# A minibinder against a tRNA-splicing endonuclease

The surface covered by the binder lay near the C-terminus of the tRNA-splicing endonuclease from Methanosphaera cuniculi. It comprised an exposed β-strand, the loop that follows it, and a largely nonpolar patch formed by a helix and neighbouring strands.

Target sequence: MKSILYDDRVIVKDVNAHNLYNKRFYGNLTDFGLELSLIEALYLLKKGKIYIITEHKEQITAEKLSEIIRKKQIYSHYLVYEDLRTRGYIIKTGFKYGSDFRIYERGHKPGEGHSNHLVKILSEEQSIKARDFSSYVRVAHGVRKSLLLAVVDDEYNITYYDIEWTRP

Starting design, an 85-residue minibinder: RLVELRYRIRWNNFGDPKSTDVLDIILTPTEEELEEAGEEFDELLVKIIMAKSREEKEKYIEELKEFAQKHFRKAIIRLSVERRR

This is the structural model for those sequences.
Amino acid sequence: MKSILYDDRVIVKDVNAHNLYNKRFYGNLTDFGLELSLIEALYLLKKGKIYIITEHKEQITAEKLSEIIRKKQIYSHYLVYEDLRTRGYIIKTGFKYGSDFRIYERGHKPGEGHSNHLVKILSEEQSIKARDFSSYVRVAHGVRKSLLLAVVDDEYNITYYDIEWTRP
Amino acid sequence: RLVELRYRIRWNNFGDPKSTDVLDIILTPTEEELEEAGEEFDELLVKIIMAKSREEKEKYIEELKEFAQKHFRKAIIRLSVERRR
């Protein structure tokens, strides 16, 4: 599907773009087409579902889009996104909860119920303080979700910590 | 005034996709105990999560047990392995 790269997003212009949204809940439908984040766009580009051009009609490779994502310091987010999608999760932004993602397991959809987990991504480049950890846990508890911490090491290995916290 | 806090932290046992490590924590702190020792307790939890080896994680888990026994009236901390069903 033909797609256009803007500064911080990709717009899928194909008449069939709604299939990406309706089947696997990629992106957001807008008046301008299907809007993808850069990490969603890289995932779909690598799977051969879209091809991306600039506003100047230059084709963007996965390598070039990866370079852009690295410069924006969100490559760890892409790695976690790719891994979770490959495991069969549906992934939506967690922005309104102060998290990186909210995820849905197979059989659960955004319109049919609440996501089970908020996802926070941690990398070795980022400092972790106890109060930040406590905040992530309390926010997830406050919205009745579990917390999934995704720790990305400097070799790009991902370890997931599924954290349930309760105060009966 | 006692408050019961429960953590359950699961992560995969590296090298065995059928196994999951489970750290269970049950605390019953007073508000004073939580105010005095809560931040350092959470610092130890972060060290456990960020540890690069199972051996290092187990070391910090033992430190967490010792800290909790010293600072909280009742603490149950257990590391176990859960097999895939």

All structures and outcomes here were computed, and none was tested experimentally.

The binder's first strand paired with the target's strand, with Arg6, Arg8 and Arg10 making backbone hydrogen bonds to the target's Thr166, Glu164 and Asp162. Its first helix lay across the target's Ala130, Phe133 and Tyr161. Each mutant was compared with the template, the best design up to that point. All edits were in the binder, and residues numbered above 85 belong to the target.

## The paired strands

The R6H, F14Y, E43Q mutant was predicted to bind the target worse. His6 kept the backbone bond to Thr166, Gln43 still rested on Ala130, and position 14 remained clear of the target. Elsewhere, the binder's Leu5 left Arg167 while Tyr7 reached Val137. These shifts did not clearly explain the decline.

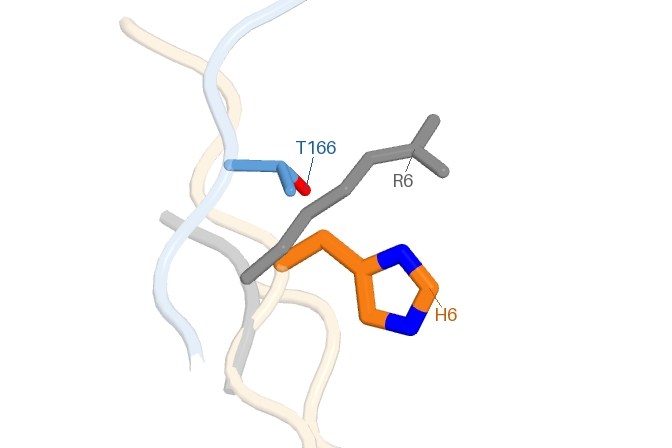
R6H beside the target's Thr166, with the old side chain in gray, the new one in orange and target residues in blue. Only one of the repeated predictions is pictured each time, with dashes for its possible hydrogen bonds; a bond that most other predictions lack is treated as absent in the text.

With R10K, F14P and A37L, the binder outperformed the template in the prediction. Lys10 made the same backbone bond to Asp162 as arginine had, Pro14 grazed Thr159, and Leu37 made no lasting contact. The cause of the gain was not evident from the interface. All three edits were carried forward.

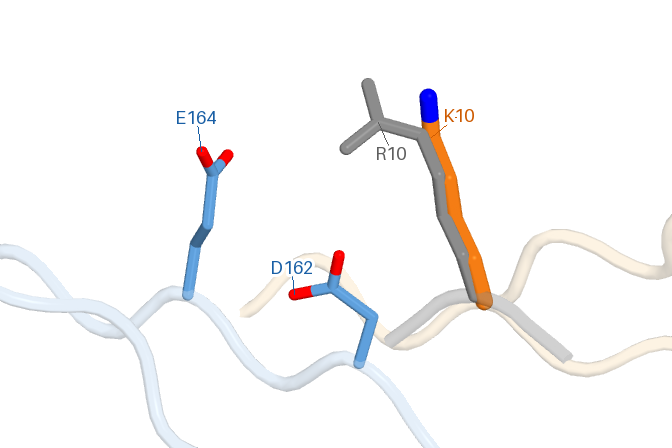
R10K beside the target's Asp162 and Glu164.

When L5V, R6Q and V46I were modeled, the complex was essentially unaffected, and the template was retained. The shorter Val5 stayed against Arg167 but lost Trp165, while the larger Ile46 added Ala130 to its contacts with Ile128 and Phe133. Gln6 preserved the strand pairing, as expected for a bond that uses only the backbone. A salt bridge from the binder's Glu31 to Arg167 disappeared without a net cost.

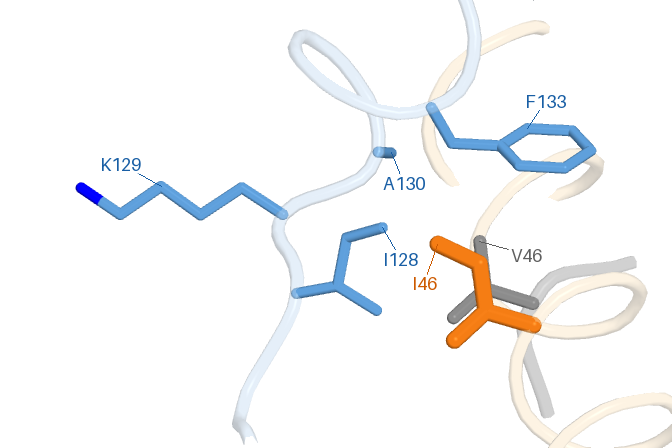
V46I among the target's Ile128, Ala130 and Phe133.

## The nonpolar patch around Phe133 and Tyr161

According to the prediction, Y7R and I9L made the binder far worse at holding the target. Arg7 still lay against Trp165, but brought a charge to nonpolar surroundings. Ile9 had fitted against Tyr161 and Ile163, whereas Leu9 only brushed Asp162 and Ile163. The binder's Lys57 also lost its packing with Tyr161, and the Glu31 salt bridge broke. Either the new charge or the altered branching at position 9 could have been responsible.

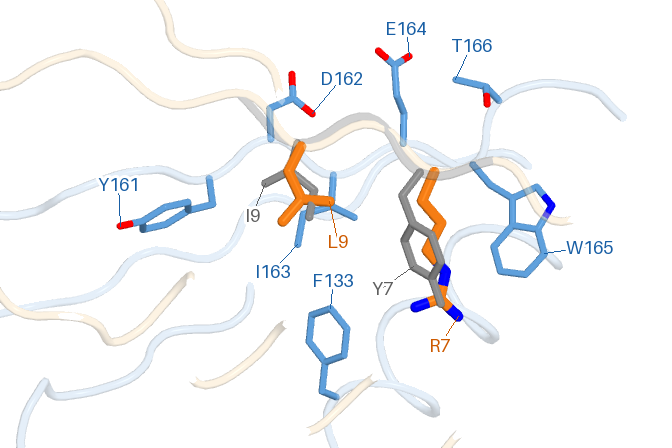
Y7R and I9L near the target's Phe133, Tyr161, Ile163 and Trp165.

Owing to I9M, E31F and I49Q, the modeled complex weakened so severely that the binder could not be placed reliably. In the template, Ile49 had nestled among Phe133, Leu149 and Tyr161, and a polar amide probably suited that site poorly. The mutant also exchanged the strand-favoring Ile9 for a flexible methionine and removed the charge that Glu31 offered to Arg167.

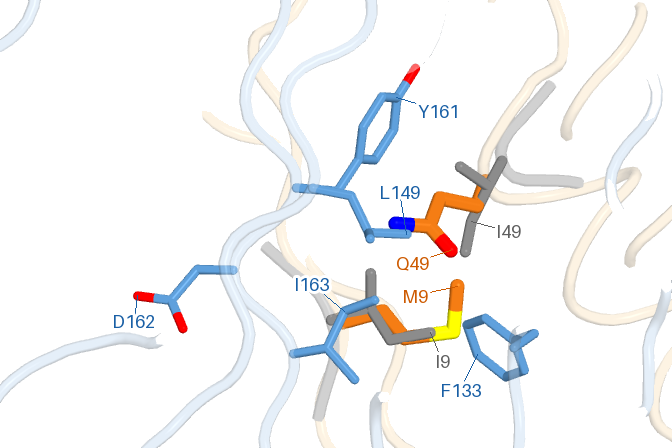
I49Q and I9M laid onto the template's pose, near the target's Phe133, Leu149, Tyr161 and Ile163.

The Y7W, E40K, D42V mutant gave no predicted gain or loss and was not adopted. Tyr7 had touched Trp165, and the larger tryptophan also reached Phe133, Val137 and Ile163. Val42 lay against Ala130 and Phe133 but could not make the aspartate's hydrogen bond to Ser134, and Lys40 stayed away from the target. Broader nonpolar contact did not, in this combination, improve the design.

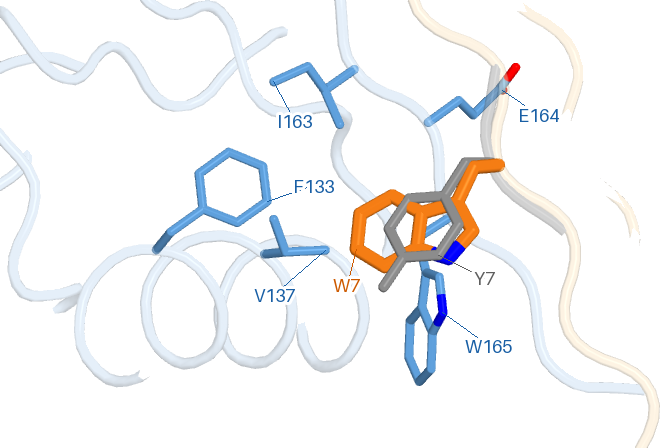
Y7W among the target's Phe133, Val137, Ile163 and Trp165.

Carrying I9E, K10Q and L45F, the binder fell far below the template in the prediction, with no dependable binding position. Glu9 would have put a carboxylate against Tyr161 and Ile163, where shedding its water is costly. Phe45 may also have crowded Phe133, which leucine had contacted, and Gln10 removed a positive charge near Asp162.

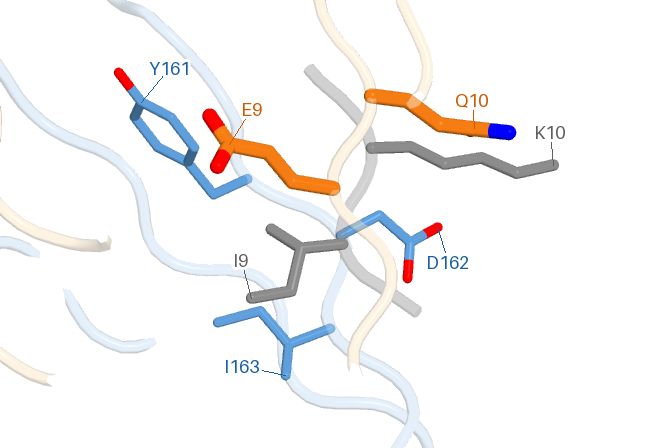
I9E and K10Q laid onto the template's pose, beside the target's Tyr161, Asp162 and Ile163.

When L5A and I49R were modeled, the complex was greatly destabilized, and its arrangement again became uncertain. Alanine removed most of the side chain that had covered Trp165 and Arg167. Arginine, like glutamine earlier, introduced a polar group into the greasy site of Ile49, which was the likelier cause.

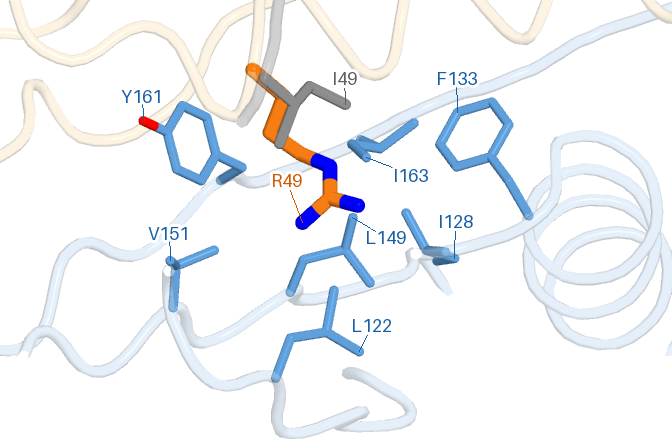
I49R laid onto the template's pose, among the target's Phe133, Leu149, Val151 and Tyr161.

## The region around Trp165 and Arg167

The prediction indicated that E4Q, L34R and K52I left the binder worse at holding the target. Gln4 only skimmed Thr166, Arg167 and Pro168, whereas glutamate had sat against Pro168. Arg34 lost the leucine's light touch on Arg167, and the Glu31 salt bridge was also lost. Ile52 stayed beside Glu124 but lacked lysine's complementary charge. A less favorable charge balance at both sites was a plausible explanation.

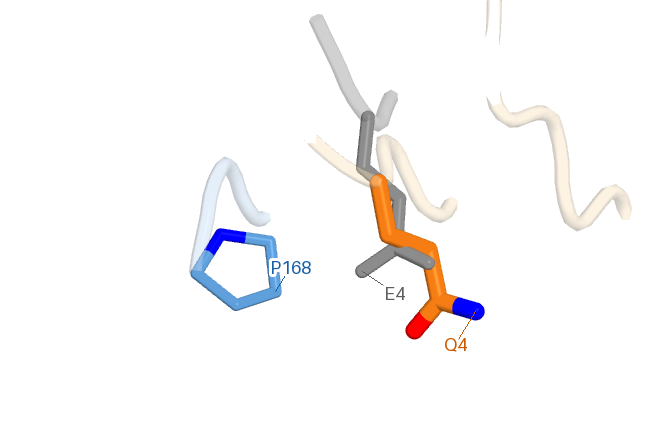
E4Q beside the target's Pro168.

Owing to L5E and Y7W, the predicted complex strengthened. Glu5 kept the leucine's contacts with Trp165 and Arg167 and added a salt bridge to the arginine. Trp7 again spanned Phe133, Val137, Ile163 and Trp165, although the binder's Asp42 lost its contact with Phe133. Y7W had brought no net gain with other partners, so Glu5 or the combination may have mattered. Both edits entered the template.

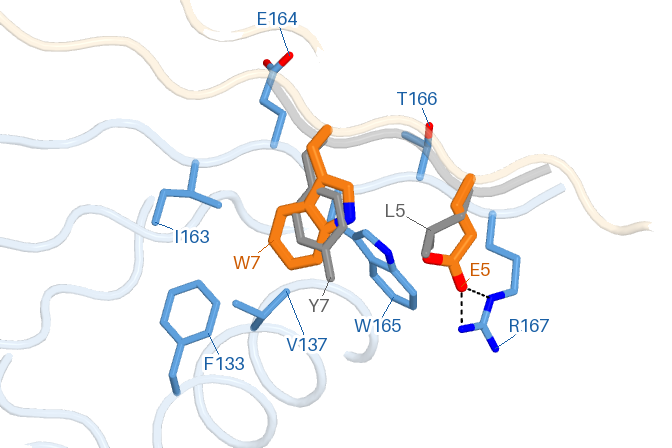
Y7W and L5E near the target's Phe133, Val137, Ile163, Trp165 and Arg167.

The V3Y, R8T mutant was expected to bind worse. Val3 had rested on Arg167, but the bulkier tyrosine met Arg167 and Pro168 only lightly. Thr8 retained the backbone bond to Glu164, although it removed a positive charge near that acid. This mutant alone could not separate the two effects.

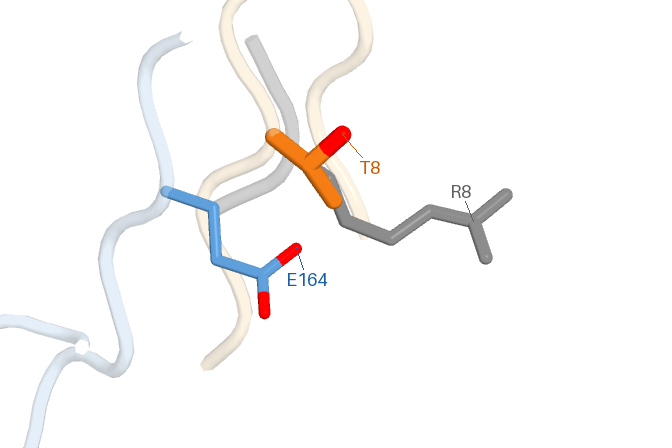
R8T beside the target's Glu164.

## The strand and its flanking surfaces

With W11K, E43D and K52R, the modeled binder underperformed the template by a wide margin. Lys11 touched Thr159 and Tyr161 but lacked the broad ring that tryptophan had presented to Tyr161. Asp43 remained on Ala130, and Arg52 left Glu124 for a salt bridge with Asp154. The binder gained polar links from Glu5 to Arg138 and from Asn12 to Tyr160, while Trp7 lost Ile163 and Lys57 lost its packing with Tyr161. The new polar contacts apparently did not compensate for poorer nonpolar packing.

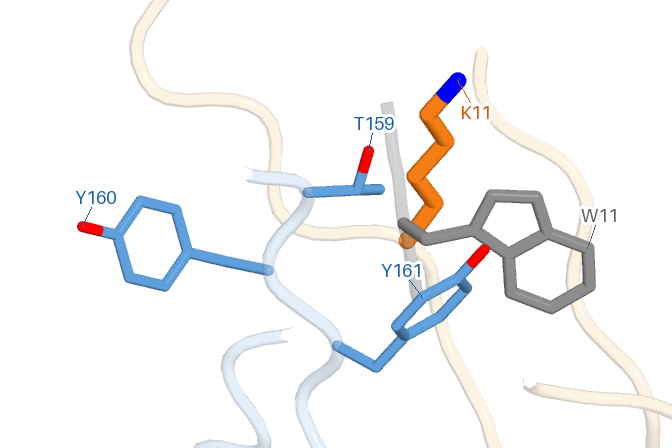
W11K beside the target's Thr159, Tyr160 and Tyr161.

When E5A, K10R and S19T were modeled, the complex was destabilized. Ala5 gave up Trp165 and the Arg167 salt bridge, and merely grazed Thr166. The binder's Val3 also left Arg167, and Trp7 withdrew from Phe133 and Val137. Arg10 kept its backbone bond and Thr19 lay outside the interface. This pointed to position 5, although the edit at position 10 also reversed part of an earlier gain.

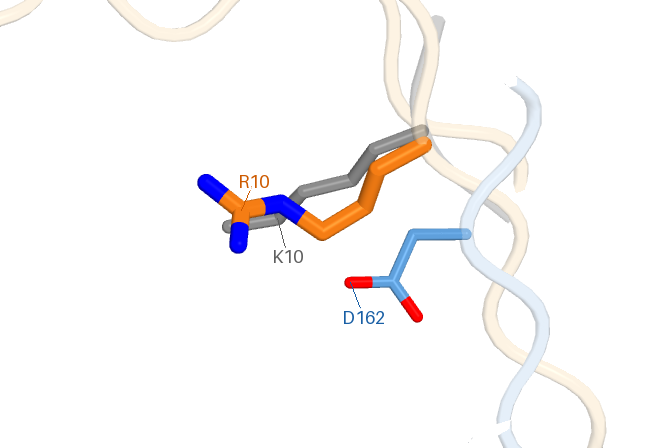
K10R beside the target's Asp162.

According to the prediction, R8T and M50K weakened the binder's hold on the target. Thr8 again preserved the strand pairing. Met50 had reached Glu124, Ile128 and Val151, whereas Lys50 contacted only Leu122, probably because its charged tip was unsuited to lying between nonpolar side chains.

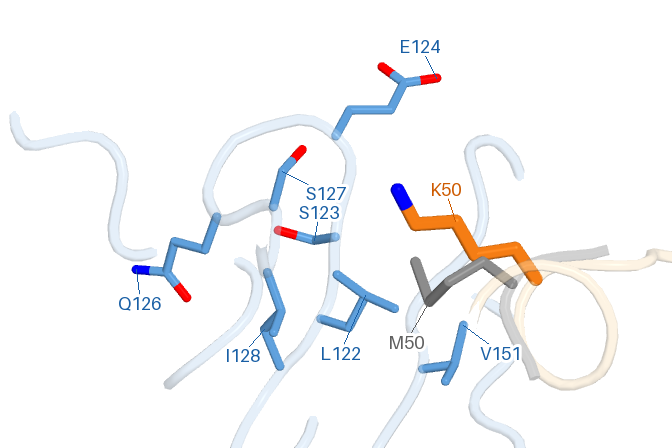
M50K near the target's Leu122, Glu124, Ile128 and Val151.

With E5Y and L34P, the computed complex weakened. Tyr5 still covered Trp165 and Arg167 but could not form the salt bridge, which supported a role for the glutamate's charge. Pro34 lost a marginal contact with Arg167 and may also have distorted the binder's helix.

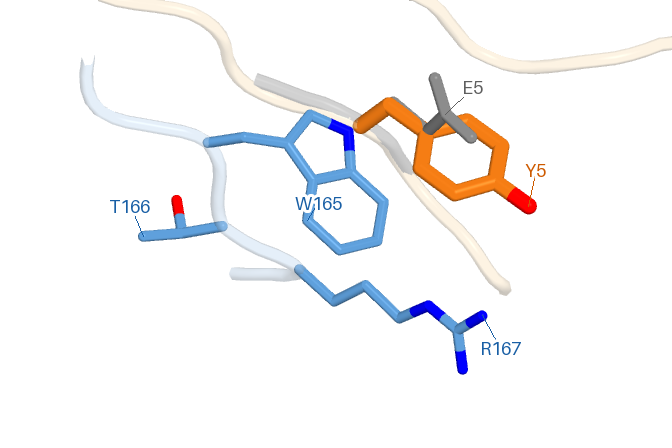
E5Y beside the target's Trp165, Thr166 and Arg167.

The D42V, R54Y mutant was predicted to be neither better nor worse, and the template stood. Val42 again traded the Ser134 hydrogen bond for contact with Ala130 and Phe133, while Tyr54 did not engage the target. The binder's Leu45 and Lys57 lost their packing with Phe133 and Tyr161, respectively. Position 42 appeared to tolerate either aspartate or valine.

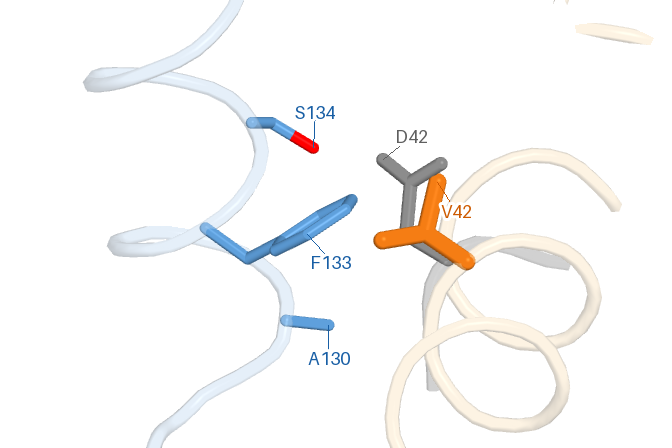
D42V among the target's Ala130, Phe133 and Ser134.

Bearing R8T and N12Q, the binder performed like the template in the prediction, and neither edit was kept. Thr8 maintained the bond to Glu164, and Gln12 added a faint contact with Thr159 to the one at Tyr160. This tolerance suggested that V3Y and M50K, more than R8T, had caused the earlier declines.

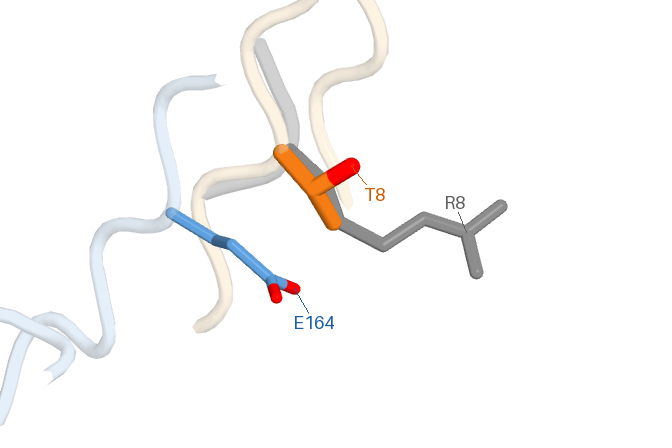
R8T beside the target's Glu164.

When V3L, R6Q and I9E were modeled, the complex was severely destabilized, and no trustworthy arrangement emerged. R6Q had been tolerated before, and V3L was a modest enlargement beside Arg167. The charge placed against Tyr161 and Ile163 by Glu9 was therefore the most probable cause.

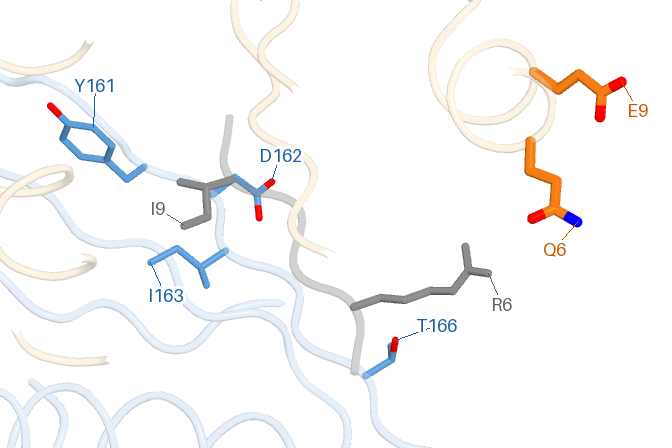
I9E and R6Q laid onto the template's pose, near the target's Tyr161, Ile163 and Thr166.

## The interface as a whole

The best design carried L5E, Y7W, R10K, F14P and A37L. It was predicted to bind better than the starting design, with a confidently modeled interface.

Final sequence: RLVEERWRIKWNNPGDPKSTDVLDIILTPTEEELEELGEEFDELLVKIIMAKSREEKEKYIEELKEFAQKHFRKAIIRLSVERRR

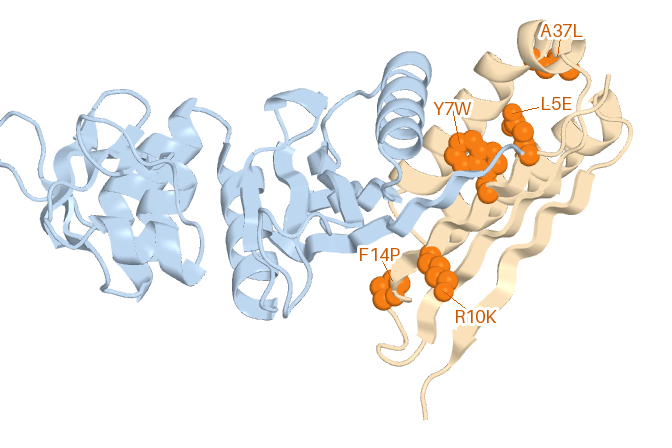
The final complex, with the target in pale blue, the binder in pale orange and side chains that differ from the start as orange spheres.

The predictions favored a binder strand paired with the target's Asp162, Glu164 and Thr166 through positions 10, 8 and 6, where backbone bonds survived several side-chain changes. On the strand's other face, they favored glutamate at position 5 for Arg167, tryptophan at 7 across Phe133, Val137, Ile163 and Trp165, isoleucine at 9 against Tyr161 and Ile163, and tryptophan at 11 on Tyr161. In the helix, they favored nonpolar side chains, with Leu45, Val46 and Ile49 around Phe133 and Met50 against Ile128 and Val151. Position 42 was more permissive.

Because edits always came in groups, the effect of each position remained an inference. Every mutant that replaced Ile9 or Ile49 fared far worse in the models, even one with leucine at position 9. The predictions also argued against positive charges at positions 7, 11 and 50, a bulky ring at position 3, and removal of the acid at position 5.